Side-chain swaps in a minibinder against a Streptomyces SWIM-type domain-containing protein

Target sequence: MSWKCRPVYRGLPVPAVATWEGEWEVTPAVYLRGGRISYADPLFDASQRHRGALWRVWSLARDKGVPELGGVHPARQRLAMRRLLCQVCFLQTGTEAAREGGTLFVVGASSRAGTAGPIEDGERTPHPPVHLECAWESARSCPHLLEGMAAARVPTVRPWGVLGVLHASIGDHLVPVDPRVQVAYEDPYITRVLARQAVVELDGCRPVDLRAEAERAGLAGVGAR

Starting binder sequence: MRLSRRERRRRRRRKKKKKLFTIVTYILHIIYFLIKILIGVDDDDDEMDSLFYRIQEKILDLI

Modelled complex:
Amino acid sequence: MSWKCRPVYRGLPVPAVATWEGEWEVTPAVYLRGGRISYADPLFDASQRHRGALWRVWSLARDKGVPELGGVHPARQRLAMRRLLCQVCFLQTGTEAAREGGTLFVVGASSRAGTAGPIEDGERTPHPPVHLECAWESARSCPHLLEGMAAARVPTVRPWGVLGVLHASIGDHLVPVDPRVQVAYEDPYITRVLARQAVVELDGCRPVDLRAEAERAGLAGVGAR
Amino acid sequence: MRLSRRERRRRRRRKKKKKLFTIVTYILHIIYFLIKILIGVDDDDDEMDSLFYRIQEKILDLI
Repeated sequence: MSWKCRPVYRGLPVPAVATWEGEWEVTPAVYLRGGRISYADPLFDASQRHRGALWRVWSLARDKGVPELGGVHPARQRLAMRRLLCQVCFLQTGTEAAREGGTLFVVGASSRAGTAGPIEDGERTPHPPVHLECAWESARSCPHLLEGMAAARVPTVRPWGVLGVLHASIGDHLVPVDPRVQVAYEDPYITRVLARQAVVELDGCRPVDLRAEAERAGLAGVGAR
Repeated sequence: MRLSRRERRRRRRRKKKKKLFTIVTYILHIIYFLIKILIGVDDDDDEMDSLFYRIQEKILDLI
């Protein structure tokens, strides 16, 4: 059975939320206006503000050039988080979540700041959900991922805030002061963060063993490729 | 270090294309925002945003 839900580059699946070489960052310069970071054009500023946060901007040109595997396209990541789309194939995860008692989330050890152990209630993540099959295919392509991953079925996923660059004003100048901060939508600092990823909070987490789940689902046979 | 004639032409074309993509991206976002205001749609309309992203991607692919 051919499963074609996502772009492939040199035989490796490329997550839908990853940027491509042909997708340029086109974020304008930011200024302080009315106590918040802003773009100069008021209409463009308004168009790029979501739940109080100003967002970085990339052009949309999937599959053009080489994929940037460490890059995240802010528009696609934000939509995936709002709709709970699989970060790999960009299709809804709700059907699988209803069947399995929760939306599947996977986090690696590097994104947890060296924390080991299962995903627990209250964990925040900038990584959108993923289908079991999509997660397994990715793990097969990179076997060491399984050894550093935590996975959970999560019945309750709540919007929490953004991940981005925090700015401070020093005199007349805006300066970046933290290149990677998570800020809740309710935090006053939301007006000073230039966002690239939406962050959700996970509740009701049921840890799962990804390999065991894949075996139970019949995915762990000899390679289909 | 001197760039070859081919390398200079390639860099110039890429820079021009990035400028064009930037301008088109800005204009499309402004137009979309104004359309949402005119028809009274919420800022977070997932279906409208998804359609807009596909339209933007198609337009940029044509240039």

The target is a SWIM-type domain-containing protein from Streptomyces, or possibly one domain of it, and the binder has 63 residues. Its first helix lies along target W24, V26 and P28 and the helical stretch from L43 to Q48. Its second helix meets target L60, A75 and L79, along with the basic R62, K64, R82 and R83. All structures and binding outcomes described here are computed rather than measured. Each design is made from, and compared with, the best one so far, called the reference.

The predicted effect of T22V/D46Y on affinity is strongly detrimental. Binder V22 rests on target V26, as the threonine does. Binder Y46 keeps the contacts with target L79 and R83 and adds L85, but gives up the salt bridge to R82, and binder E57 stops packing against target R62. Losing a charge beside two arginines is the likelier cause, although the swaps are not separated.

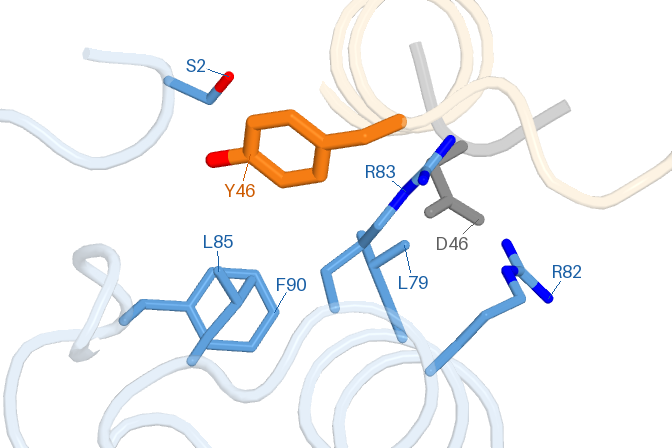
D46Y near target L79, R82, R83 and L85, with the old side chain gray, the new one orange and target residues blue. Dashes in these pictures mark polar contacts in a single prediction; only those that persist from model to model count as bonds in the text.

H29N is worth a look, because it is predicted to improve binding. The asparagine keeps the contact with target F44 and the hydrogen bond to target Q48, but no longer presses against Q48. A small amide may make this bond with less crowding than a ring. This design becomes the reference.

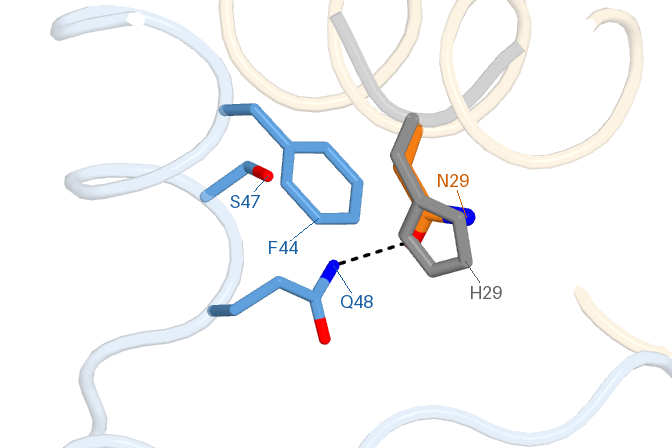
H29N beside target F44, S47 and Q48.

The R14K/D49Y/E57D variant is modelled to bind far less tightly than the reference. Binder position 14 loses only glancing contacts, but Y49 trades a salt bridge with target R82 for packing on target L79. The shorter D57 pairs with target K64 and abandons target L60 and R62, while binder Y53 loses target A75, R78 and L79. The second helix appears to be unseated, though no single swap can be blamed.

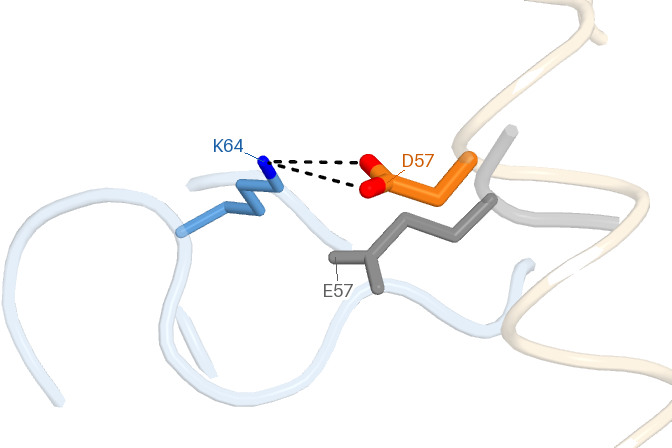
E57D and target K64, with the old binder laid onto the new pose.

The expected effect of K18I/E57Q on affinity is detrimental. Binder I18 still touches target W24. Binder Q57 retains the packing and the hydrogen bond to the backbone of target R62, but cannot form the salt bridge. That loss may outweigh any relief of repulsion from target E23, or the branched isoleucine may suit W24 poorly.

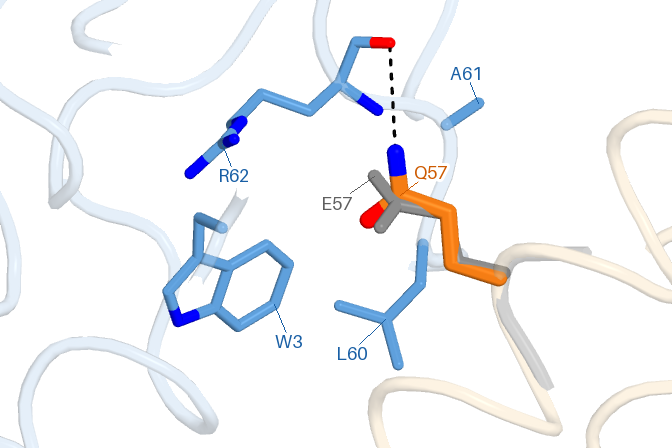
E57Q beside target L60, A61 and R62.

N29Y deserves attention, because it is predicted to impair binding. The tyrosine reaches target F44, Q48 and V57, and hydrogen-bonds to the backbone of target W58 instead of to Q48. Elsewhere, binder T25 gains target S59, but K17 leaves target W24 and E57 loses its bond to the backbone of target R62. With asparagine ahead of both histidine and tyrosine, this position seems to prefer a small polar group.

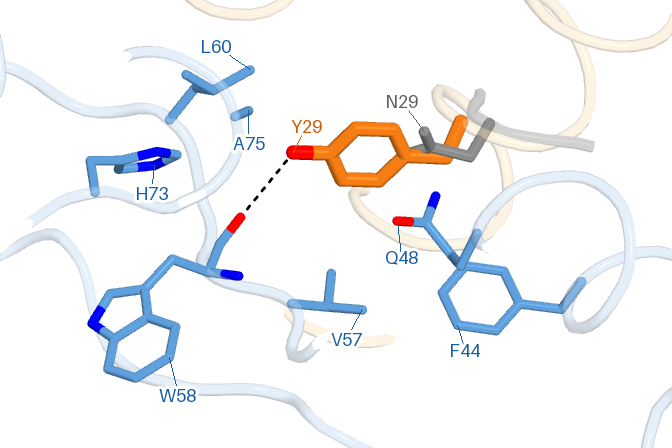
N29Y among target F44, Q48, V57 and W58.

The complex with the F33Y/Y53M variant is computed to be tighter than that of the reference. Binder Y33 covers target A46 and S47 as the phenylalanine does. Binder M53 stays against target L60, A75 and L79, without the tyrosine's hydrogen bond to target R78. Flexible methionine may fit this nonpolar patch better, but either swap could be responsible. Both are carried forward.

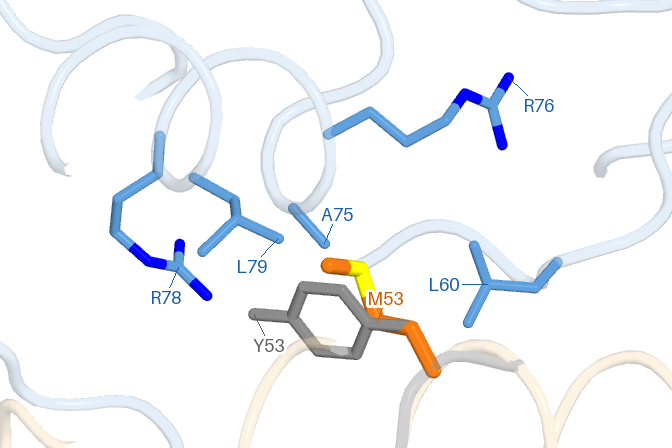
Y53M among target L60, A75, R76, R78 and L79.

The predicted effect of Y26H/D43E/R54D on affinity is beneficial. Binder H26 keeps the hydrogen bond to the backbone of target V26 and the packing on P28 and F44, though it no longer packs on V26 itself. In the binder's loop, E43 loses a faint contact with target R82. Binder R54 lies against target M1 and W3, whereas D54 only grazes M1, S2 and R62. A more acidic second helix may suit the basic surface opposite, but the contacts single out no cause. All three swaps enter the reference.

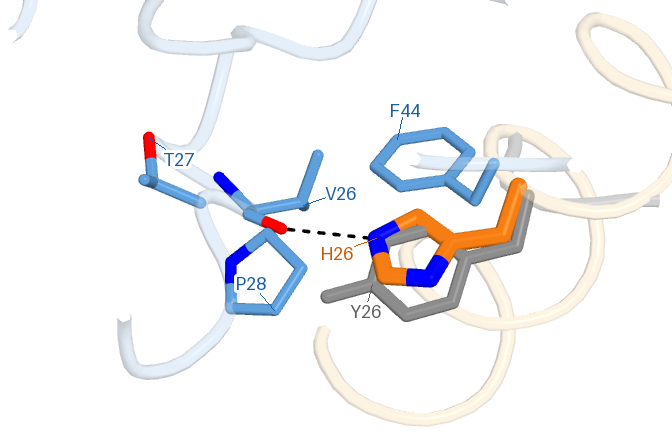
Y26H beside target V26, P28 and F44.

R14E/Y33R/L34F is of interest because it is expected to weaken binding. Binder E14 remains peripheral, and R33 still lies on target A46 and S47. Binder F34 loses the leucine's contact with target L43, while D44 gains a hydrogen bond to target H50. The lost nonpolar contact and the exchange of a ring for a charge at position 33 are both plausible costs.

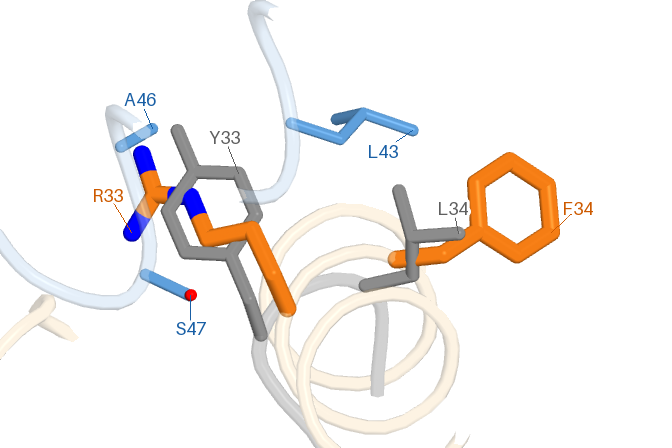
Y33R and L34F with target L43, A46 and S47.

The K18R/K19P/T22N variant is modelled to bind less tightly than the reference. Binder R18 and N22 keep their respective partners, target W24 and V26, and position 19 has no steady contact before or after. Binder R11 and R14 gain target E21 and G22, but K17 leaves target W24 and binder L60 leaves target L60. Proline lacks the backbone hydrogen that a helix uses and may distort the first helix, although its effect is not isolated.

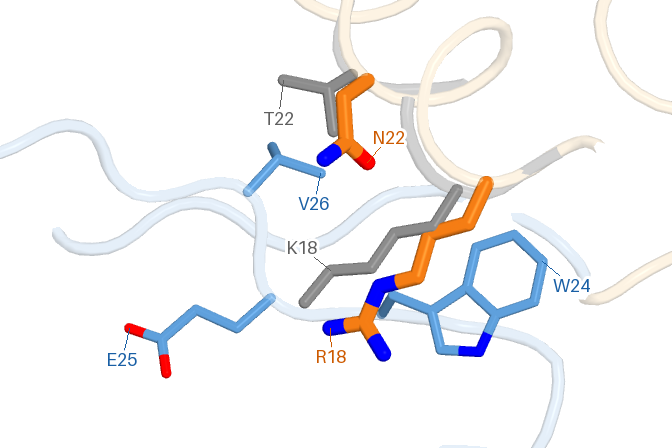
K18R and T22N with target W24, E25 and V26.

The computed effect of T25I on affinity is detrimental. The isoleucine keeps target V26 and adds target S59. Its neighbour, binder H26, switches to target D41, losing target P28 and the hydrogen bond to the V26 backbone. The extra bulk seems to displace a more useful interaction than the one it adds.

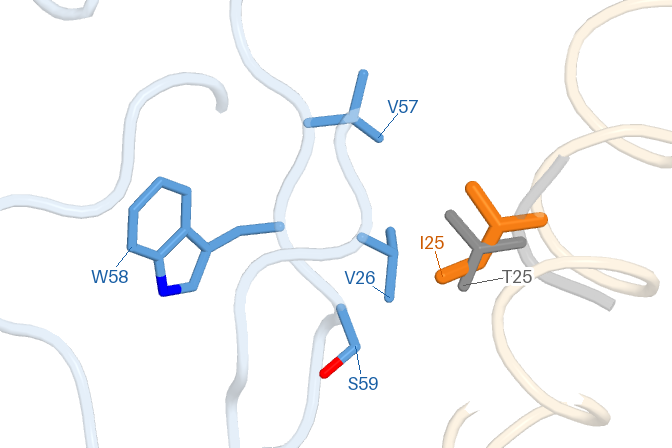
T25I beside target V26 and S59.

F21K merits a look, because it is predicted to impair binding. The lysine still lies against target W24, but binder K17 no longer does. A phenyl ring probably covers the tryptophan better, and another positive charge may repel the nearby binder lysines.

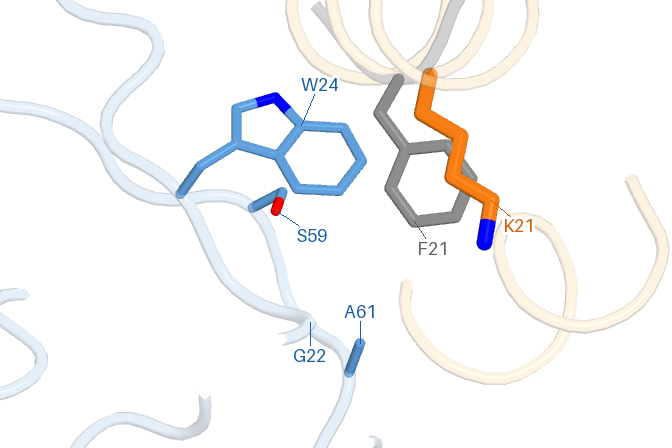
F21K near target G22, W24, S59 and A61.

The complex with the T22N variant is predicted to be weaker than that of the reference. Both side chains touch target V26, so the contacts do not explain the difference. Threonine's methyl group may suit that nonpolar partner better than an amide does.

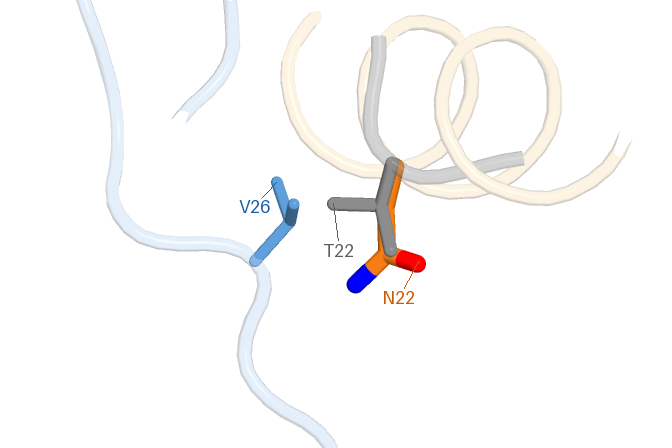
T22N against target V26.

For K18R/I31L, no effect on affinity is expected. Arginine, like lysine, offers target W24 a long chain with a positive tip, and binder position 31 makes no lasting target contact with either residue. The reference stays as it is.

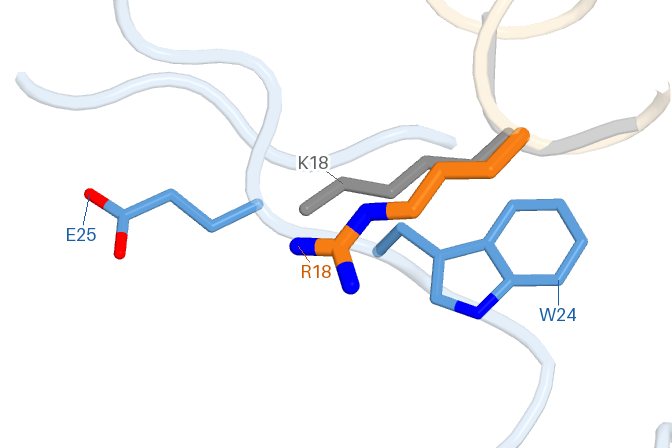
K18R beside target W24 and E25.

K18R/V41A is worth noting, because it leaves predicted binding about where it is. Binder R18 again rests on target W24, and position 41, in the binder's loop, has no steady partner before or after. Neither swap is kept.

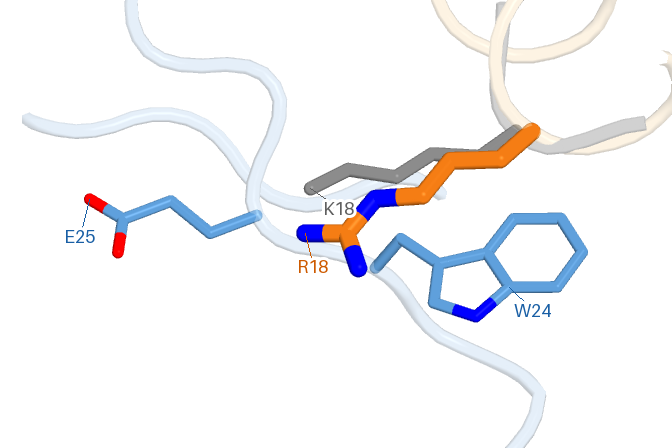
K18R with target W24 and E25.

The K18R/T22N variant is computed to bind less tightly than the reference. The contacts with target W24 and V26 persist, but binder L60 loses target L60. Since K18R appears neutral in the two preceding designs and T22N is unfavorable alone, the asparagine is the likely cause.

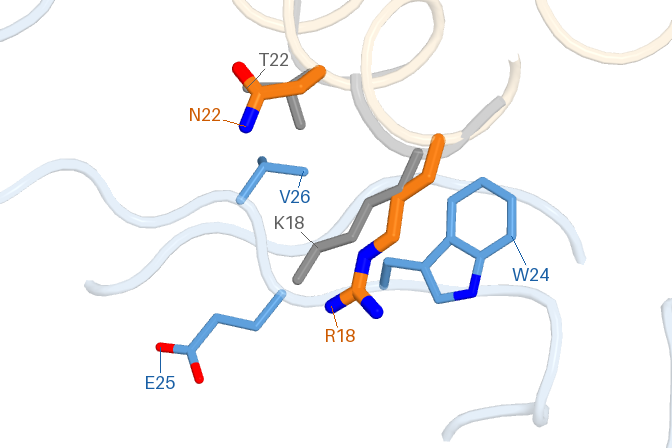
K18R and T22N beside target W24, E25 and V26.

The best design overall carries Y26H/H29N/F33Y/D43E/Y53M/R54D. It is predicted to bind far better than the starting binder, and its interface is modelled with confidence.

Final binder sequence: MRLSRRERRRRRRRKKKKKLFTIVTHILNIIYYLIKILIGVDEDDDEMDSLFMDIQEKILDLI

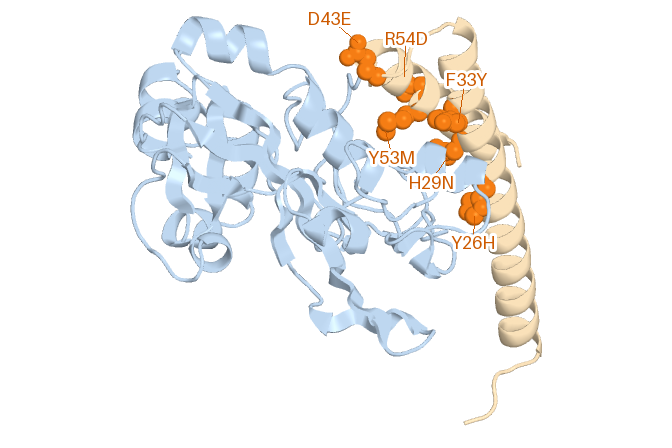
The final complex, with the target pale blue, the binder pale orange and the side chains that differ from the start as orange spheres.

Against this target, the predictions favor a first helix that fits closely without excess bulk. Binder K17, a lysine or arginine at 18 and an aromatic F21 cover target W24, while threonines at 22 and 25 meet target V26. Binder position 26 is well served by a ring that hydrogen-bonds to the V26 backbone, and position 29 by a small amide for target Q48. Binder I30 and L34 supply nonpolar contact with target L43, and a ring at 33 covers target A46 and S47.

On the second helix, the favored designs set binder M53 against target L60 and A75, and keep acids at 46 and 49 for target R82, at 57 for target R62 and at 61 for target K64. This evidence comes from combined swaps or, for D61, from contacts alone. The predictions disfavor lysine at binder position 21, asparagine at 22, isoleucine at 25 and tyrosine at 29, and, less certainly, a proline within the first helix or any swap that breaks the salt bridges to target R62 and R82.